# Designing a minibinder against an actinomycete ArsR-family regulator

The site on this ArsR-family transcriptional regulator from Actinomycetes is a largely helical surface where aromatic and aliphatic side chains lie among charged ones. A binder must cover the nonpolar groups without stranding the charges or crowding the helices. All structures and outcomes here were computed, with each effect judged by comparing predicted interfaces, and nothing was measured.

Target sequence: MATYQSGDVWGALADGTRRAIVERLAHGPSAVGELARDLPVSRPAVSQHLKVLKSAGLVRDRAAGTRRVYQLDPTGLQALRADLDRFWAQALTGYAQKIDEAKGES

Starting binder, 69 residues: SKIVKKILKELIELGKKRSKNYSEIVKLLKELKKKAKDDKEAVKIISKLLKIYELLAYIQDVKDKKKKQ

This is the structural model for those sequences.
Amino acid sequence: MATYQSGDVWGALADGTRRAIVERLAHGPSAVGELARDLPVSRPAVSQHLKVLKSAGLVRDRAAGTRRVYQLDPTGLQALRADLDRFWAQALTGYAQKIDEAKGES
Amino acid sequence: SKIVKKILKELIELGKKRSKNYSEIVKLLKELKKKAKDDKEAVKIISKLLKIYELLAYIQDVKDKKKKQ
Repeated sequence: MATYQSGDVWGALADGTRRAIVERLAHGPSAVGELARDLPVSRPAVSQHLKVLKSAGLVRDRAAGTRRVYQLDPTGLQALRADLDRFWAQALTGYAQKIDEAKGES
Repeated sequence: SKIVKKILKELIELGKKRSKNYSEIVKLLKELKKKAKDDKEAVKIISKLLKIYELLAYIQDVKDKKKKQ
């Protein structure tokens, strides 16, 4: 029931703007206004993208006076890595089997 | 096909070691994409993986540069 599994994270990172936001946050915490100035994206769109990233566990926010400041969530990045390793091993194993069958040699 | 199998084995080994050399993973995925260009489903999967691993490589590079300071 309480699974923050690979599906949410993969979907969250399918969008190029969300990947750009993550890249910017790699340099340090940032507020919505700063991100909107740095990216060709409106402030409401940045806010919605951050909501998606937060729901996927990739970012977290904190209050800093009257602002909300966002940063990368290291736990979420580690979970992404673990999910990629798991998904990839399964996908590559299946693909390797298809290559063997397609050879027709065996 | 033999080259594709070799690339796949190297990628699996990097995953098993939990390698943080994301640049090497990206390099191998790009090679795999070129070798698999006639398999459109494989190209789609590899392209999605490339976007994720390129992002992880970027994050790691930024982290490594901060560590040197």

Substitutions always refer to the binder. Each round was made on, and compared with, the best design so far, called the incumbent.

## Helix 1 and the middle of helix 3

Round 1 combined K5R/I12L/L55G. Binder K5 had formed a salt bridge with target D100, I12 had grazed target W88, and L55 had rested against target L13, R19, V22 and E23. Predicted binding was far weaker, and no reliable pose emerged. Glycine removes a packing side chain and favors helices poorly, a possible cause that was not isolated.

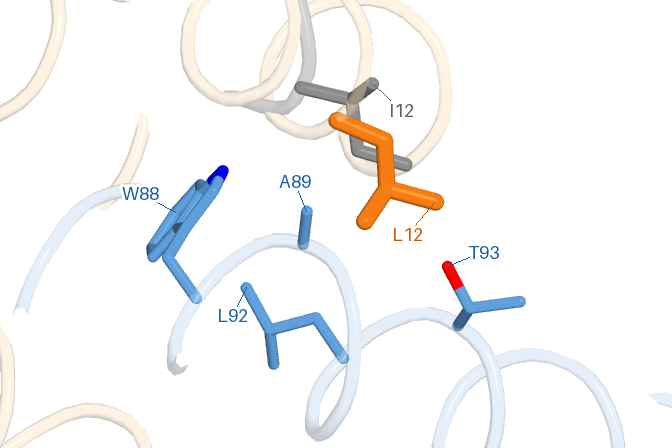
I12L near target W88, A89, L92 and T93, with the old side chain gray, the new one orange and target residues blue. Each close-up shows one of several predicted models, with close polar atoms joined by dashes; the description keeps to bonds found in a majority of the models.

Round 2 introduced G15Y at a glycine that only brushed target D85. The variant came out ahead in the prediction and became the incumbent. The tyrosine packed against D85, although binder L8 lost target L92 and A96. The ring probably supplied contact surface that glycine could not, and may also have steadied helix 1.

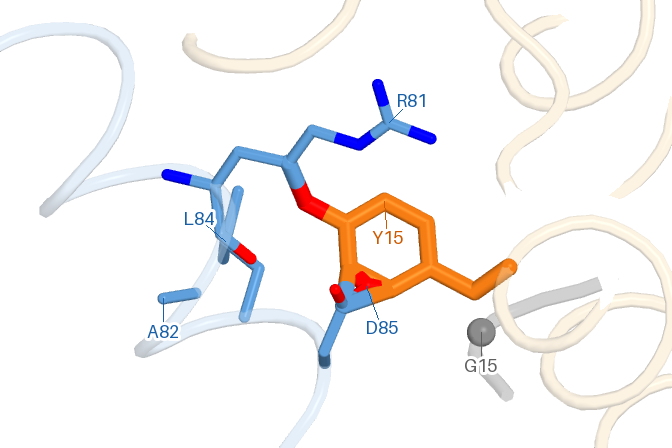
G15Y beside target R81, A82, L84 and D85.

In round 3, I12L/Y22W/L55F replaced residues that lay against target L92, marginally against R81, and against L13, V22 and E23, respectively. The set was predicted to destabilize the complex severely. No dependable pose was obtained, so crowding by the larger rings remained a conjecture.

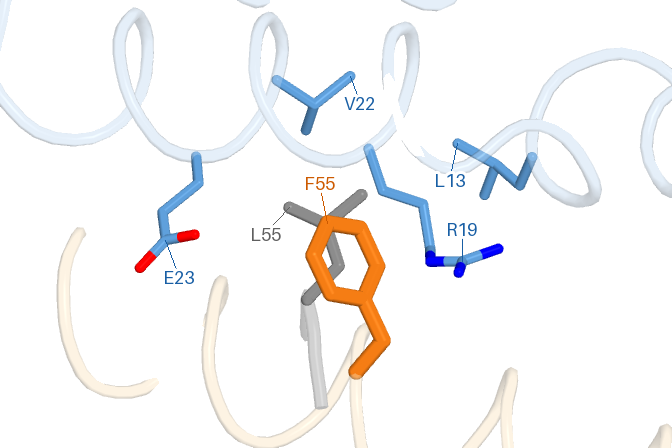
L55F among target L13, R19, V22 and E23.

Round 4 tested K5R alone, at a lysine now just within reach of target Y95 and I99. Predicted affinity was essentially unchanged, and the incumbent stayed. The arginine grazed target K103, while binder I59 gained target A26. Exchanging one peripheral positive charge for another apparently mattered little.

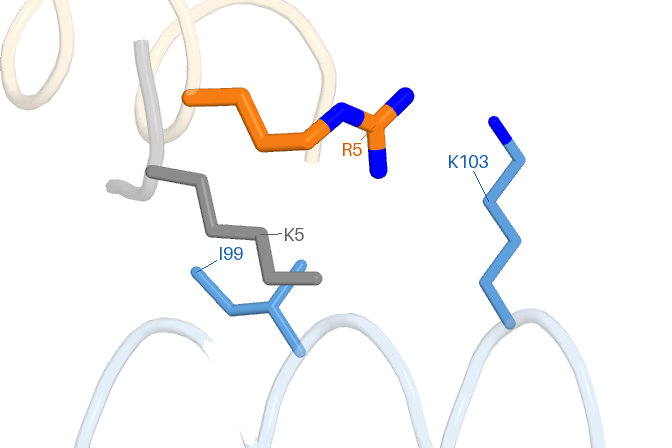
R5 of K5R near target I99 and K103, with the old binder overlaid on the new pose.

Round 5 made L11K, at a leucine packed against target W88. This was expected to hurt binding and was dropped. The lysine held no consistent target contact, though binder L8 regained target L92. A flexible, charged side chain was probably a poor replacement for nonpolar cover on the indole ring.

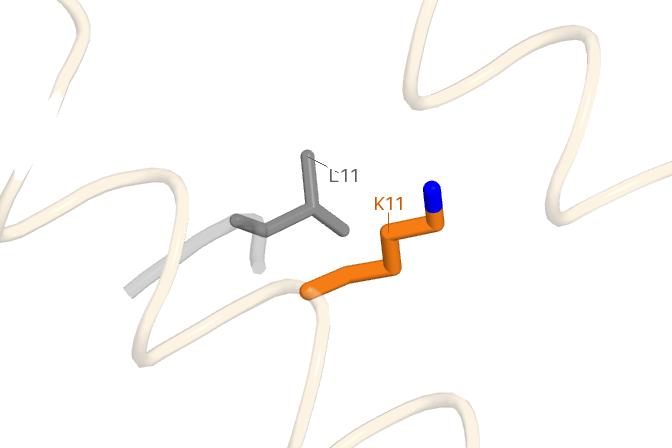
L11K, with the old binder overlaid on the new pose and no target residue near enough to draw.

Round 6 returned to the lysine skirting target Y95 and I99, with K5M. The variant finished level in the prediction and was not kept. Methionine packed against Y95, but this added nonpolar contact brought no evident benefit.

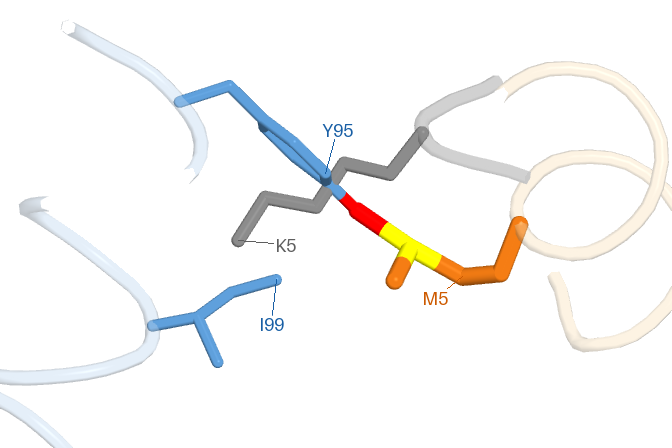
K5M beside target Y95 and I99.

Round 7 combined K5I/R18E/I52M. Binder K5 bordered target Y95 and I99, R18 had no stable partner, and I52 nestled among target W10, L13, L80 and L84. Predicted affinity fell sharply, leaving no trustworthy pose. Disturbed packing at position 52 or a new negative charge near target D85 could have contributed, but the effects were inseparable.

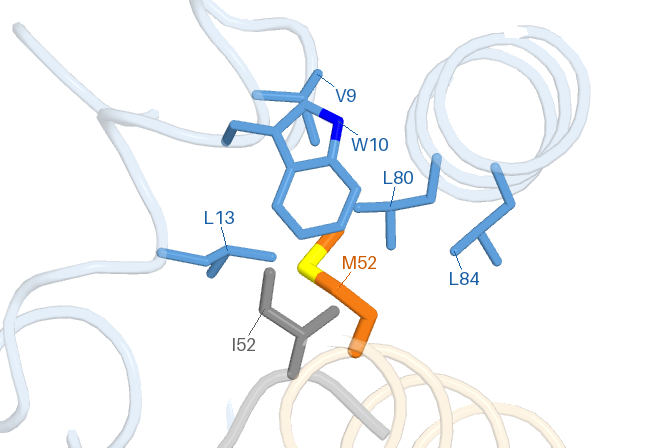
I52M among target V9, W10, L13, L80 and L84.

Round 8 shortened a valine that lacked any steady target contact, through V4A. Predicted binding was much stronger, and the substitution was carried forward. The alanine packed on target I99, binder I7 gained target Y95, and L8 gained target A96 and I99. Meanwhile, binder Y15, L29 and L49 lost target D85, W88 and W10, respectively. The smaller, helix-favoring residue probably let helix 1 settle closer to the target's C-terminal helix.

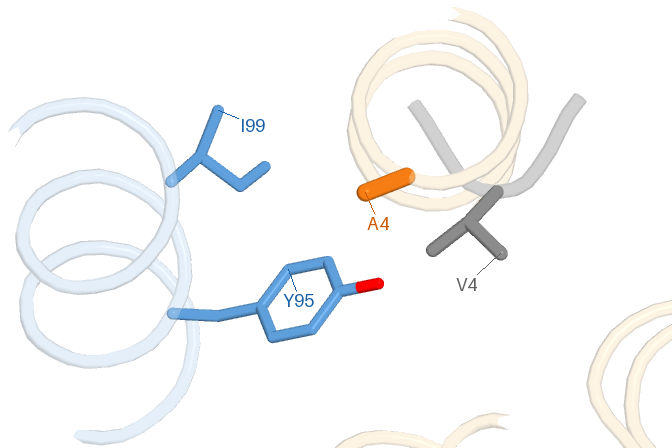
V4A near target Y95 and I99, with the old binder overlaid on the new pose.

## Helix 3 and the face around target W88

Round 9 applied L55V to the leucine contacting target L13, V22 and E23. The prediction was about even, and the incumbent remained. Valine packed on target R19 and V22. Binder Y58 and I59 gained target A26 and L72, respectively, while K66 lost contacts with target A26 and H27, so gains and losses may have cancelled.

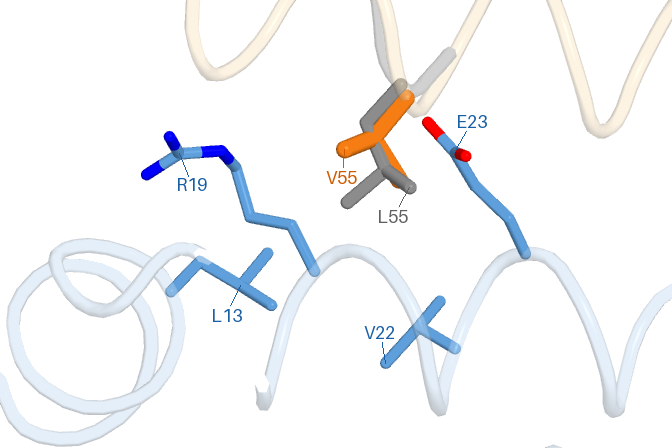
L55V among target L13, R19, V22 and E23.

Round 10 brought together I7W/I45P/L55F. Binder I7 had touched target Y95; I45, target F87, A91 and Y95; and L55, target L13, V22 and E23. The variant came out far behind in the prediction, without a credible pose. Proline may have disrupted helix 3, although either added ring could also have interfered.

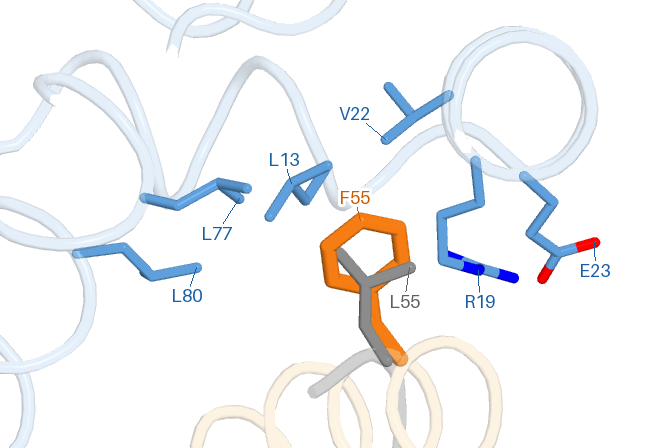
L55F near target L13, R19, V22, E23, L77 and L80.

In round 11, I59V trimmed a side chain in light contact with target V22, A26, L72 and L77. Predicted affinity held steady, and the substitution was not retained. Valine packed against A26, suggesting that either branched residue could serve here.

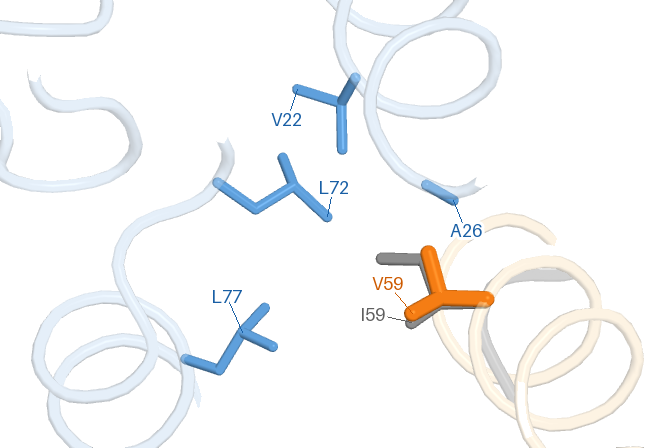
I59V near target V22, A26, L72 and L77.

Round 12 made L11E/R18P/Y53Q. Binder L11 had covered target W88 and L92, R18 now formed a salt bridge with target D85, and Y53 packed on target L84 and W88, hydrogen-bonding to the latter. The combination was expected to hurt greatly. E11 merely grazed L92, Q53 grazed W88, and P18 had no steady partner. Binder Y15 and Y22 gained contacts, but A4, I7 and L8 lost theirs with target I99, Y95 and A96. Uncovering W88 and losing the salt bridge plausibly shifted helix 1, though no single substitution could be blamed.

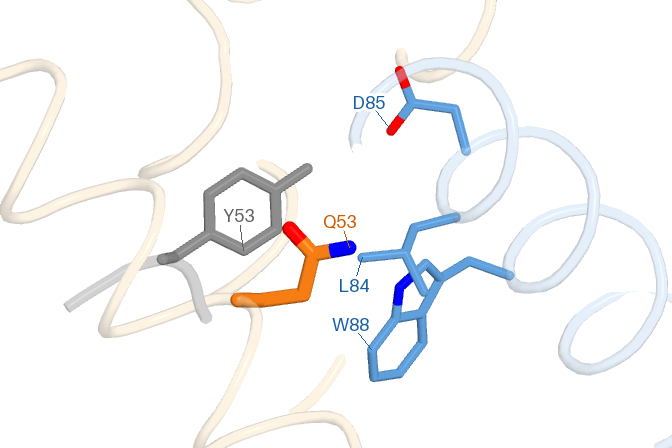
Y53Q beside target L84, D85 and W88.

## The charged borders and neighboring nonpolar patches

Round 13 tested E41D/K48R/K66E. Binder E41 had packed on target Y95 and formed a salt bridge with K98, K48 lay against target W10 and F87, and K66 hydrogen-bonded to the backbone of target A26 and H27. Predicted binding was about the same, so the incumbent stood. D41 and R48 preserved the contacts along with the charges, whereas E66 only brushed A26 and H27. The terminal hydrogen bonds therefore seemed dispensable in this combination.

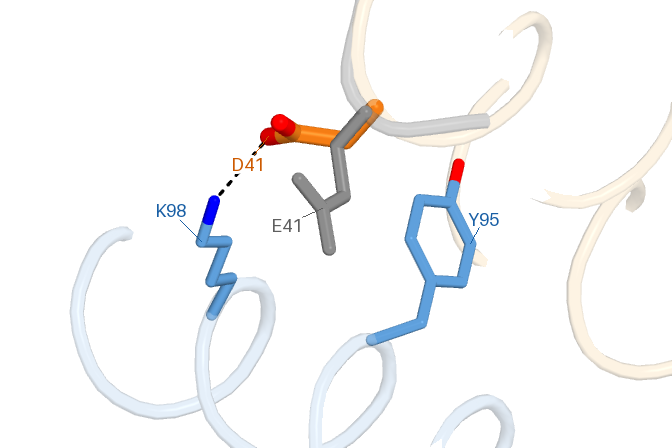
E41D beside target Y95 and K98.

Round 14 combined K5E/K51I/L55V. Binder K5 had rested on target I99, K51 against the like-charged target R19, and L55 on target L13, V22 and E23. The set was predicted to stabilize the complex and became the incumbent. E5 formed a salt bridge with target K103, I51 packed on target W10 and L13, and V55 met R19. Binder K48 gained a backbone hydrogen bond with W10, and Y58 and I59 gained packing, while I52 lost L13. Since L55V alone had been neutral, the new charge pair and the exchange of repulsion for nonpolar contact were likely contributors, with their shares unresolved.

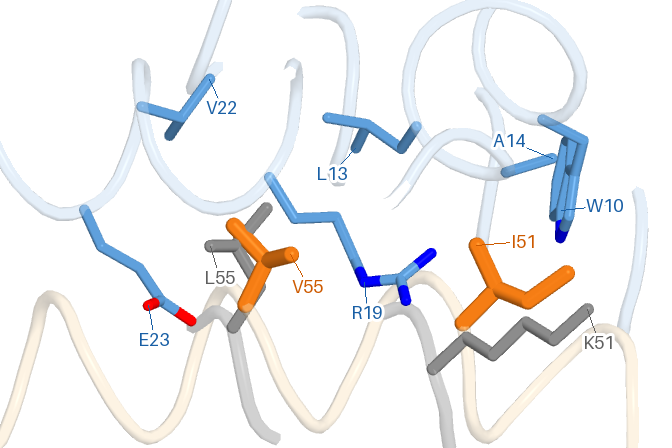
K51I and L55V near target W10, L13, A14, R19, V22 and E23.

Round 15 isolated R18P, at the arginine that paired with target D85 and packed on W88. Predicted affinity fell, and arginine was retained. Proline made no lasting contact, although binder Y15 regained D85. The cost probably reflected the lost interactions, distortion of helix 1, or both.

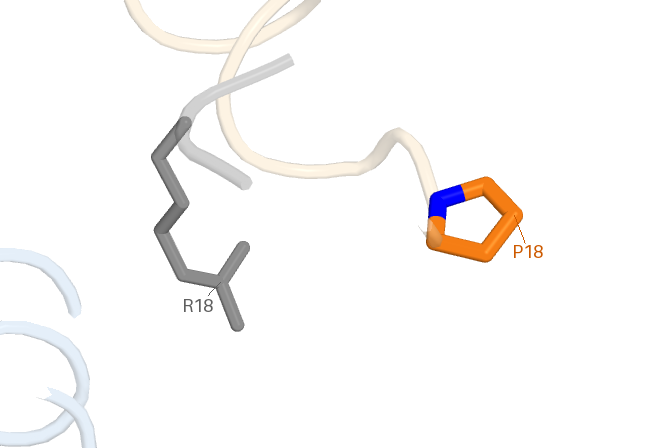
R18P, with the old binder overlaid on the new pose and no target residue within drawing range.

In round 16, Y58K replaced a tyrosine that packed on target E23 and A26 and hydrogen-bonded to H27. The variant was neither ahead nor behind in the prediction and was set aside. Lysine formed a salt bridge with E23, which may have offset the lost tyrosine contacts.

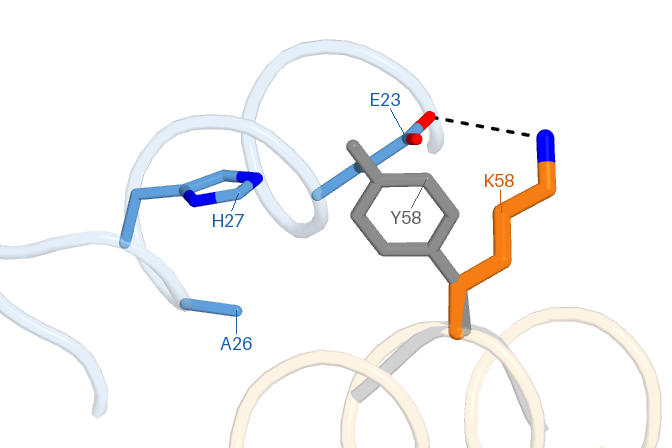
Y58K near target E23, A26 and H27.

Round 17 made I45Y/I51K/L56F. Binder I45 had contacted target F87, A91 and Y95, I51 covered target W10 and L13, and L56 lightly touched target L80 and L84. Predicted binding was much weaker, and the incumbent stayed. Y45 lost Y95, K51 again faced the positive R19, and binder K48 lost its backbone hydrogen bond with W10, although F56 packed on L80 and L84. Renewed repulsion was consistent with round 14, but the two aromatic substitutions may have shared responsibility.

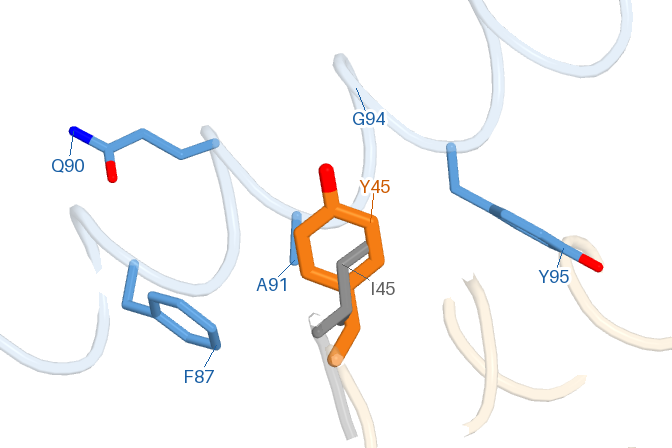
I45Y among target F87, Q90, A91, G94 and Y95.

## What the target asks of a binder

The best design, from round 14, carried V4A/K5E/G15Y/K51I/L55V. It came out far ahead of the starting binder in the prediction, with a confidently modelled interface.

Final binder: SKIAEKILKELIELYKKRSKNYSEIVKLLKELKKKAKDDKEAVKIISKLLIIYEVLAYIQDVKDKKKKQ

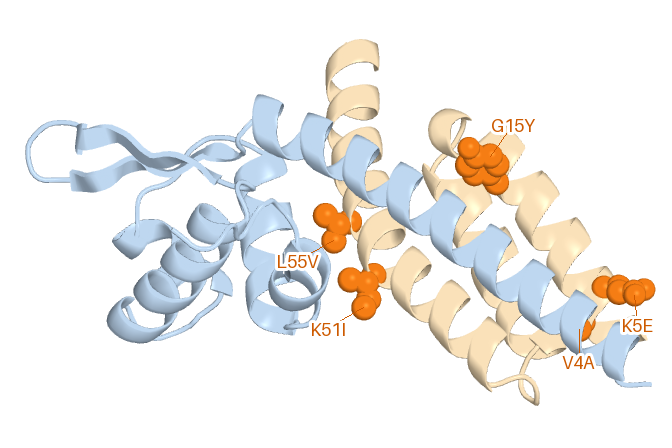
The final complex, with the target pale blue, the binder pale orange and side chains that differ from the start as orange spheres.

The predictions favored two helices covering the target's nonpolar surface. On helix 1, they preferred a small residue at position 4 against target I99, leucine at 11 and tyrosine at 15 over target W88 and L92, and arginine at 18 beside target D85. On helix 3, the modelled interface rested on aliphatic I45, L49, I51 and I52 against target W10, L13, L80, L84, F87 and Y95, with Y53 on target W88.

At the borders, the favored combination placed a negative charge near target K103 and removed the lysine beside target R19. Binder positions 5, 55, 58 and 59 tolerated the single substitutions tried. The predictions disfavored charge at position 11 and proline at 18. Glycine or phenylalanine at 55 and proline or tyrosine at 45 also warrant caution, although they appeared only in combinations.